Student: The target is HesB, an iron-sulfur cluster assembly protein, shown as what may be just one domain. The binder is a nanobody, a single antibody domain that makes most of its contacts through three loops, CDR1 to CDR3. I have both starting sequences.
Target: MTMPDGSQTAPSPPFRATPRAHRQIAEIAAREGRPRAGLRLAVEAGGCSGLQYKFELADEPEAGDTVVRAEDGTGAPVFIDPVSLDFLQGAELDWADALMGAHFAVRNPQAVSGCGCGVSFAVG
Starting nanobody: QVQLVESGGGLVQAGGSLRLSCAVSGRTDSLLRMGWFRQAPGKEREFVAGIYLPLGMTYVADSAKGRFTISRDNAKNSVYLQMDSLKPEDTALYYCAAGKLGGFGWEYFEEYAAYWGQGTQVTVSS
Which part of the target does the nanobody cover?

Tutor: Numbering simply runs along each chain as shown. In the model, the centre of the site is the target strand from Gln52 to Leu57, which mixes greasy residues (Phe55, Leu57) with charged ones (Lys54, Glu56). Around it lie Ile28 and Glu32 on a helix, His103 and Phe104 on another strand, and loops containing Met100, Cys117 and Val119. The binder's CDR2 covers the strand and helix, while its long CDR3 reaches the loops. Structures and rankings here are all calculated, not measured, so only experiments could confirm them.

Student: Start in CDR3. Where does the Phe104Trp, Tyr108Lys, Tyr112Arg variant stand relative to the starting design in binding the target?

Tutor: Far behind it, by prediction, so the starting design remains the current lead. There, binder Phe104 rests against target His103, while Tyr108 and Tyr112 both touch Cys117, and the Tyr108 side chain also hydrogen-bonds to the backbone of Gly116. The variant gives no binding arrangement the model trusts. Two aromatic rings become positive charges, which may suit this surface poorly, but the three changes can't be separated.

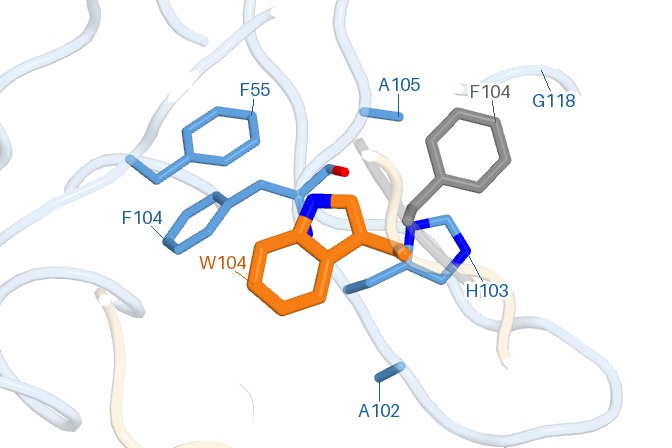
Close-up of Phe104Trp laid onto the earlier design's pose, with the old side chain gray, the new one orange, and target residues including Phe55, His103 and Phe104 blue. Here and below, any dashes link polar atoms that lie close in one sampled model; the discussion ignores those that don't recur across predictions.

Student: Does the Phe104Ile variant, a single change, bind more tightly than the current lead?

Tutor: No; binding is predicted to be much weaker, and the lead stands. Phe104 lies against target His103, and with isoleucine no reliable pose emerges. Isoleucine is still greasy but has no aromatic ring, so the ring itself may matter here.

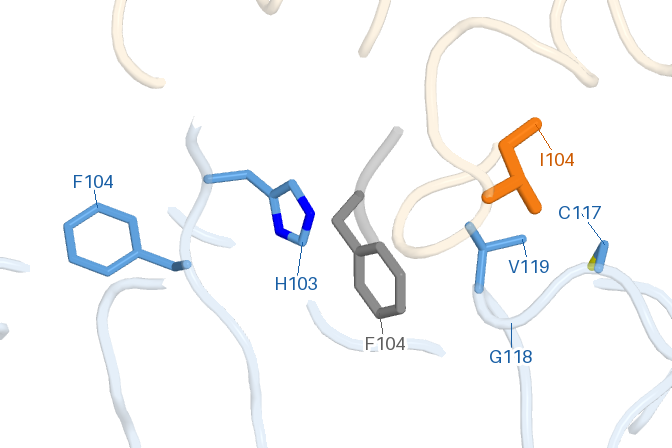
Close-up of Phe104Ile laid onto the earlier design's pose, with target residues His103, Phe104, Cys117, Gly118 and Val119.

Student: Do Tyr52Arg, Leu101Pro and Tyr108Asp, made together, help or hurt?

Tutor: They hurt badly, the model expects, and the lead is kept. Tyr52, in CDR2, covers target Phe55 and hydrogen-bonds through its side chain to that residue's backbone. Leu101, in CDR3, touches Val119, and Tyr108 sits by Cys117. No dependable pose replaces these contacts. Two aromatic residues turn charged and a proline enters CDR3, so the blame can't be assigned to any one of them.

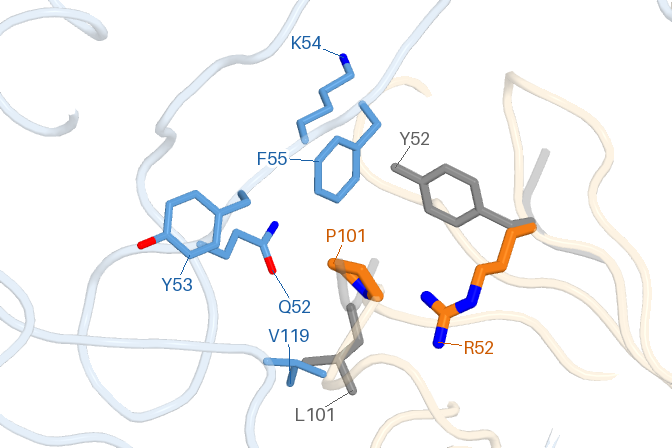
Close-up of Leu101Pro and Tyr52Arg laid onto the earlier design's pose, with target residues Gln52, Tyr53, Lys54, Phe55 and Val119.

Student: Tyrosine keeps the ring. What would you expect Phe104Tyr to do to the strength of binding?

Tutor: Weaken it greatly, on the computed ranking, so phenylalanine stays in the lead. The contact with target His103 is again left without a trustworthy replacement. Tyrosine differs from phenylalanine only by a hydroxyl, so this spot may not accept the added polar group.

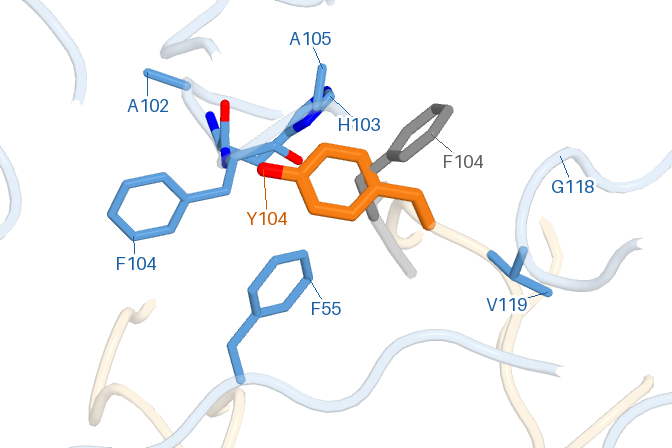
Close-up of Phe104Tyr laid onto the earlier design's pose, with target residues including Phe55, His103, Phe104 and Val119.

Student: Does a variant with Leu32Val, Phe104Gly and Tyr108Arg push the predicted affinity up or down?

Tutor: Down, and by a wide margin; the lead is unchanged. Leu32, in CDR1, rests on target Lys54, Phe104 on His103 and Tyr108 on Cys117. The model finds no convincing pose for the variant. Glycine removes the whole ring at 104, a likely contributor, though the other two changes cloud the picture.

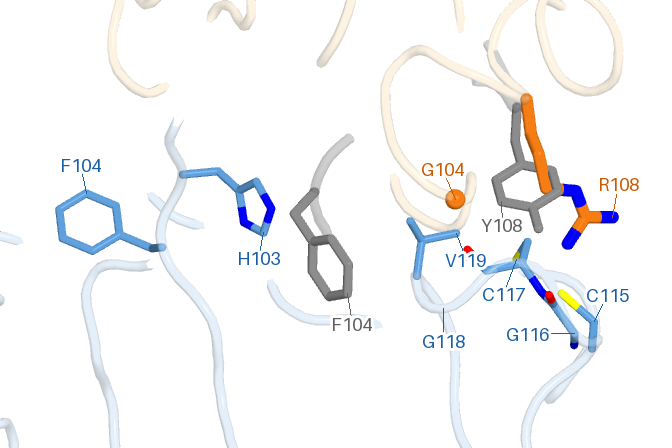
Close-up of Phe104Gly and Tyr108Arg laid onto the earlier design's pose, with target residues including His103, Phe104, Cys117 and Val119.

Student: Now Ala114Asp, near the end of CDR3. Rank it against the current lead: which binds the target more strongly?

Tutor: The variant, according to the prediction, so Ala114Asp is carried forward as the new lead. Neither the old alanine nor the new aspartate holds a steady contact with the target. The contacts therefore don't explain the gain.

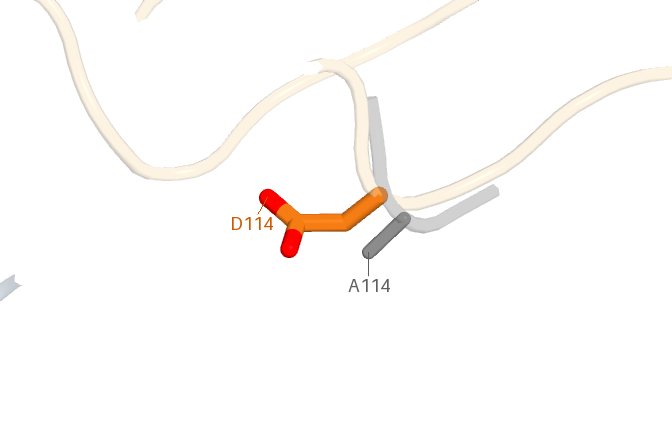
Close-up of Ala114Asp, with no target residue close enough to be drawn.

Student: With Asp114 in place, where does a Phe104Tyr variant stand relative to the lead?

Tutor: Far behind again, by the model's estimate, and Phe104 is retained. In this lead, Phe104 rests against target Val119 rather than His103. Tyrosine again yields no pose worth trusting. Val119 is apolar, so an added hydroxyl plausibly gains nothing there.

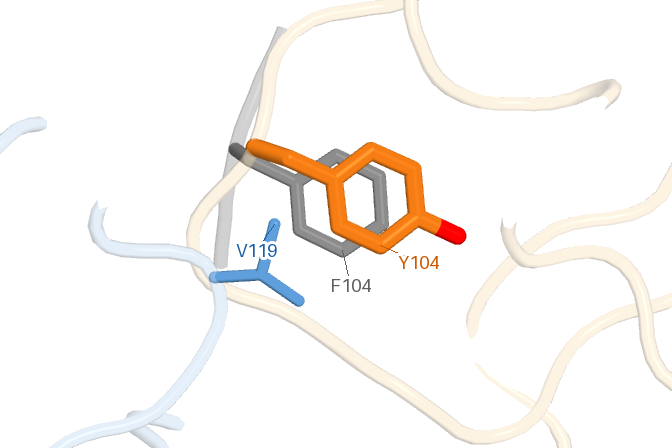
Close-up of Phe104Tyr laid onto the earlier design's pose, with target residue Val119.

Student: Does the Tyr52His variant bind more tightly than the current lead?

Tutor: No, it is predicted to bind far more weakly, so Tyr52 remains. The tyrosine covers target Phe55 and hydrogen-bonds to its backbone. Histidine instead hydrogen-bonds to target Glu32, and the whole binder sits differently. The smaller ring may cover Phe55 less well, and the new bond doesn't make up for the loss.

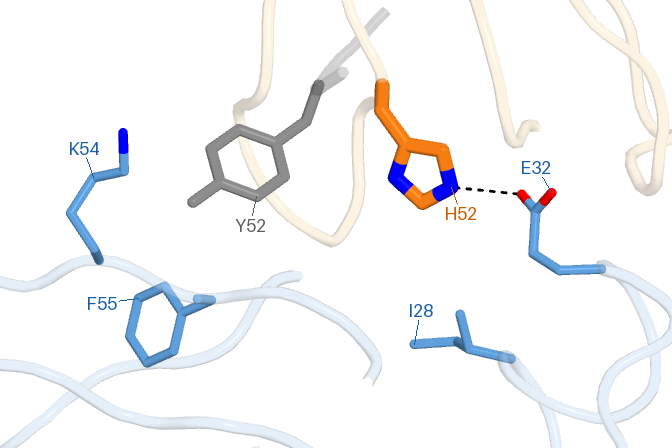
Close-up of Tyr52His, with target residues Ile28, Glu32, Lys54 and Phe55.

Student: Do Leu32Gln, Tyr52Leu and Leu55Met together help or hurt?

Tutor: Hurt, and severely, in the model's ranking; none is kept. Leu55, in CDR2, lies in a largely greasy area formed by target Ile28, Leu39, Phe55, Leu57 and Phe104. Leu32 touches Lys54, and Tyr52 covers Phe55. No reliable pose survives. Losing the ring and hydrogen bond of Tyr52 may contribute, but the variant doesn't isolate it.

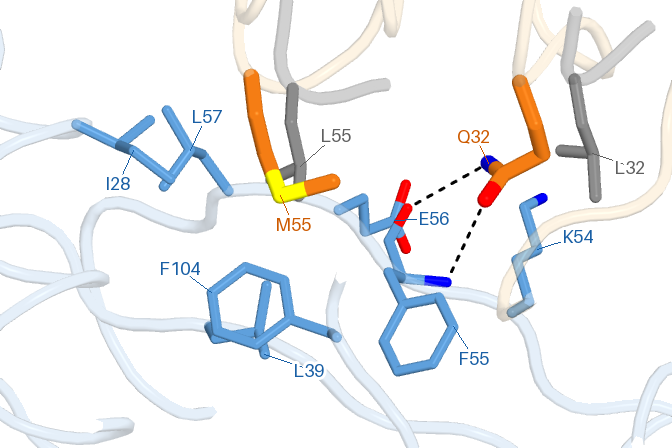
Close-up of Leu55Met and Leu32Gln, with target residues including Ile28, Leu39, Phe55, Leu57 and Phe104.

Student: What would you expect Tyr112Arg alone to do to the strength of binding?

Tutor: Weaken it a great deal, by prediction, so the lead keeps Tyr112. That tyrosine, late in CDR3, lies against target Cys117 and Val119. With arginine, the model can't place the binder with confidence. A positive charge is probably a poor partner for apolar Val119.

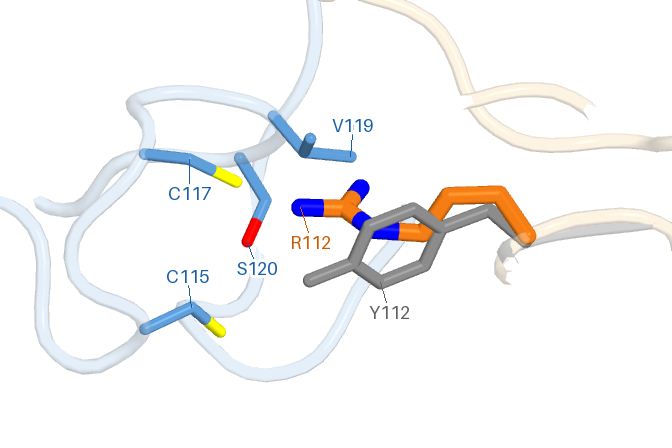
Close-up of Tyr112Arg laid onto the earlier design's pose, with target residues Cys115, Cys117, Val119 and Ser120.

Student: Does Leu101Gln push the affinity up or down?

Tutor: Sharply down, the calculation suggests, and the lead doesn't change. Leu101 nestles against target Gly46, Gly47 and Val119. Glutamine leaves no believable pose. Its polar end likely fits this apolar contact poorly.

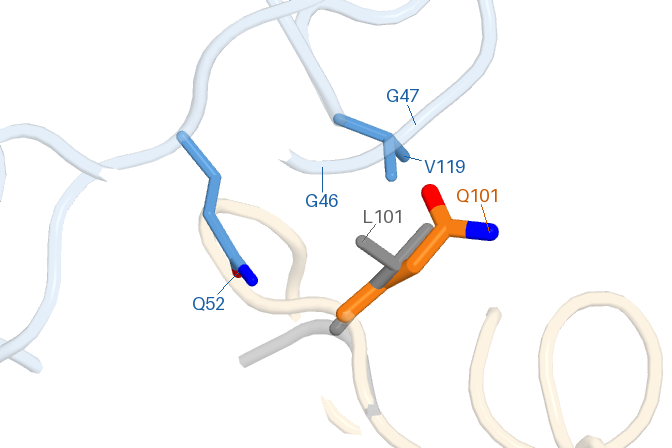
Close-up of Leu101Gln laid onto the earlier design's pose, with target residues Gly46, Gly47, Gln52 and Val119.

Student: Rank Tyr108Arg, on its own, against the current lead: which binds more strongly?

Tutor: Neither; they look about equal in the predictions, and the lead keeps its tyrosine. Tyr108 rests against target Cys117, while the arginine side chain hydrogen-bonds to that residue's backbone. One kind of contact seems to replace the other, so arginine is tolerable here.

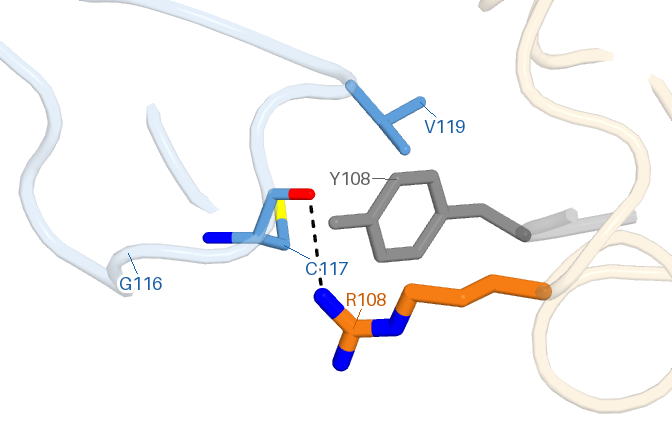
Close-up of Tyr108Arg, with target residues Gly116, Cys117 and Val119.

Student: Where does a variant combining Tyr59Ser, Leu101Glu and Tyr108Arg stand relative to the lead?

Tutor: Plainly behind, as modelled, so it isn't adopted. Tyr59, in CDR2, touches target Met100 and Gly101, and Leu101 and Tyr108 hold their loop contacts. In the variant the binder sits differently, and all three positions lose steady contact. Glutamate puts a charge where leucine met apolar Val119, a plausible factor, though Tyr59Ser may share the blame.

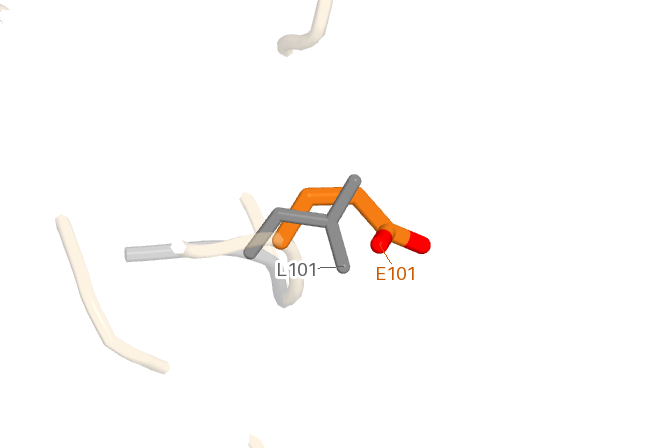
Close-up of Leu101Glu, with the old binder laid onto the new pose and no target residue close enough to be drawn.

Student: Does the variant with Leu32Arg, Leu55Gly and Phe104Ile bind more tightly than the lead?

Tutor: No; much weaker binding is predicted, and the lead holds. Leu55 and Phe104 fill greasy contacts, the latter against target Val119, and no secure pose remains without them. Glycine leaves almost nothing to cover the area under Leu55. Phe104Ile also fared badly alone, so this result says little about Leu32Arg.

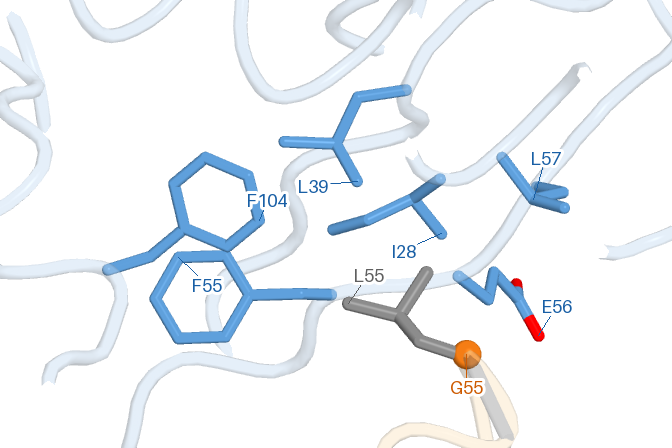
Close-up of Leu55Gly laid onto the earlier design's pose, with target residues Ile28, Leu39, Phe55, Glu56, Leu57 and Phe104.

Student: Do Tyr52Ile, Tyr59Ile and Leu101Ile help or hurt?

Tutor: Hurt, with a large predicted loss, so all three original residues stay. Tyr52 covers target Phe55, Tyr59 touches Met100 and Gly101, and Leu101 meets Val119. The model offers no pose it can stand behind. Isoleucine is greasy too, so greasiness alone doesn't seem enough; the two lost aromatic rings may matter.

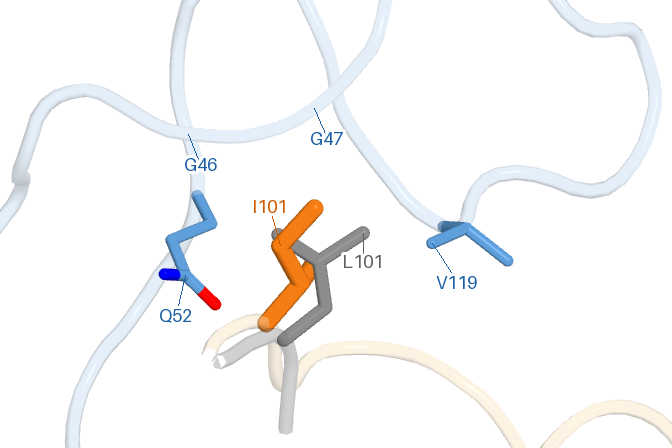
Close-up of Leu101Ile laid onto the earlier design's pose, with target residues Gly46, Gly47, Gln52 and Val119.

Student: What would you expect Leu32Arg, Pro54Leu and Met57Thr to do together?

Tutor: Probably strengthen binding: the variant ranks ahead in the predictions, and all three changes join Asp114 in the new lead. Arg32 forms a salt bridge with target Glu44, despite sitting near the like charge of Lys54. Leu54 touches Lys54 as well as Glu56. Thr57 keeps only Ile28, where Met57 also reached Trp95 and Phe104. Elsewhere, binder Glu107 gains side-chain hydrogen bonds to the backbone of Leu99 and Met100, while Tyr52 loses its contacts with Phe55. The new salt bridge may help, but the credit is shared.

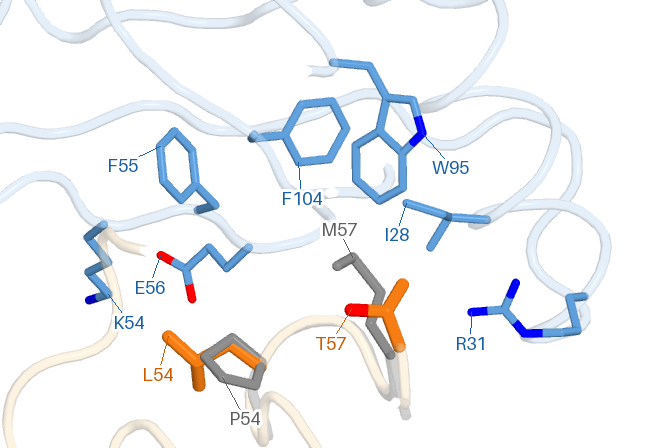
Close-up of Pro54Leu and Met57Thr, with target residues including Ile28, Lys54, Glu56, Trp95 and Phe104.

Student: CDR3 has several glycines. Do Gly102Leu, Gly103Tyr and Gly105Thr push the affinity up or down?

Tutor: Far down, by the model's reckoning, so the glycines stay. The backbone of Gly102 hydrogen-bonds to target Gln52, Gly103 only grazes Gln52, Tyr53, Phe55 and Phe104, and Gly105 lightly meets His103. No credible pose is found for the variant. Three bulkier side chains may not fit so close to the target, though which one does the harm is unknown.

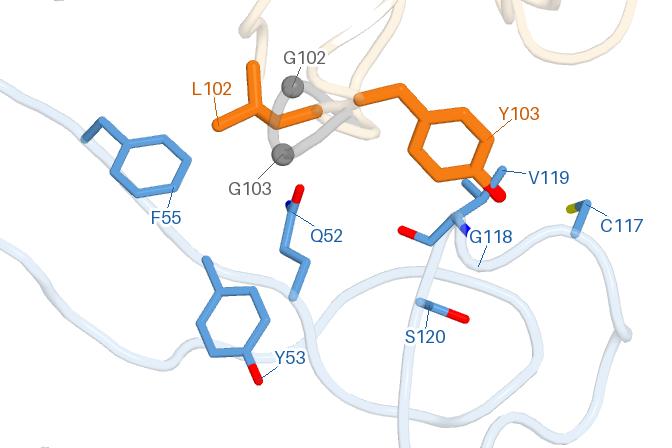
Close-up of Gly102Leu and Gly103Tyr laid onto the earlier design's pose, with target residues including Gln52, Tyr53, Phe55 and Val119.

Student: Rank Leu54Pro, which restores the original residue, against the current lead.

Tutor: They look equivalent in the predictions, and the lead keeps Leu54. Either residue touches target Lys54 and Glu56. With proline, Tyr52 regains its contacts with Phe55 and Arg32 also rests on Lys54, but Arg72 loses its salt bridge with Glu32 and Glu107 loses its hydrogen bond to Leu99. These gains and losses may roughly cancel. Pro54Leu thus seems to add little to the earlier improvement.

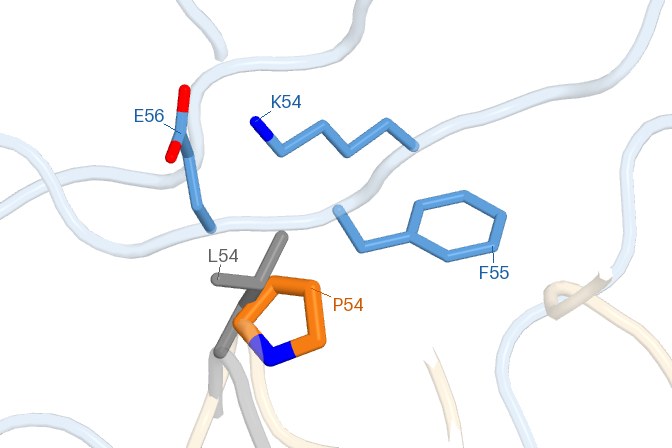
Close-up of Leu54Pro, with target residues Lys54, Phe55 and Glu56.

Student: Which design finishes as the best?

Tutor: The one carrying Leu32Arg, Pro54Leu, Met57Thr and Ala114Asp. It is predicted to bind far better than the starting design, with a confidently modelled interface.
Final nanobody: QVQLVESGGGLVQAGGSLRLSCAVSGRTDSLRRMGWFRQAPGKEREFVAGIYLLLGTTYVADSAKGRFTISRDNAKNSVYLQMDSLKPEDTALYYCAAGKLGGFGWEYFEEYADYWGQGTQVTVSS

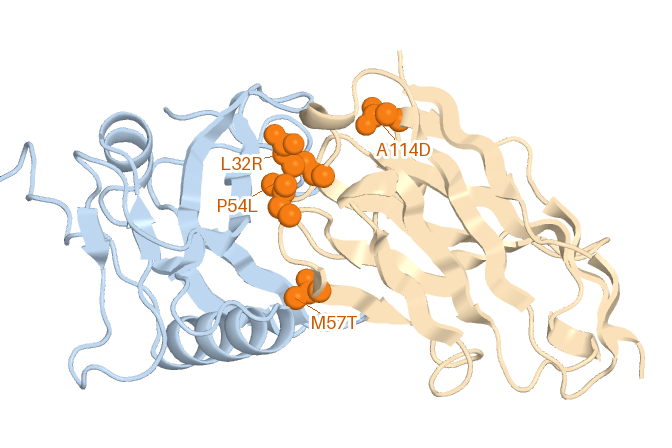
The whole final complex, with the target pale blue, the binder pale orange, and the side chains that differ from the start as orange spheres.

Student: So what does this target want from a binder?

Tutor: The predictions favor greasy contacts in CDR3 above all. Position 104 wants phenylalanine: tyrosine and isoleucine each fail alone, and tryptophan and glycine fail in combinations. Position 101 wants leucine; glutamine fails alone, and proline, glutamate and isoleucine fail in company. Position 112 favors tyrosine over arginine. All three meet the target around Val119, so avoid putting charged or polar groups there.

Position 108 is more forgiving, since tyrosine and arginine rank alike. Keep the glycines at 102, 103 and 105, although they were only changed together.

In CDR2, leucine at 55 suits the greasy area around Leu39, Phe55 and Leu57, but its replacements were never tested alone. Tyrosine at 59 likewise looks worth keeping, without proof from a single change. Tyrosine at 52 is favored over histidine, yet its contacts with Phe55 vanish in the final model, so its exact role is uncertain. Position 54 accepts leucine or proline.

Charge appears useful at the edge, where Arg32 can pair with target Glu44. Its benefit can't be separated from that of Thr57, which arrived with it. Asp114 is favored too, for reasons the contacts don't reveal.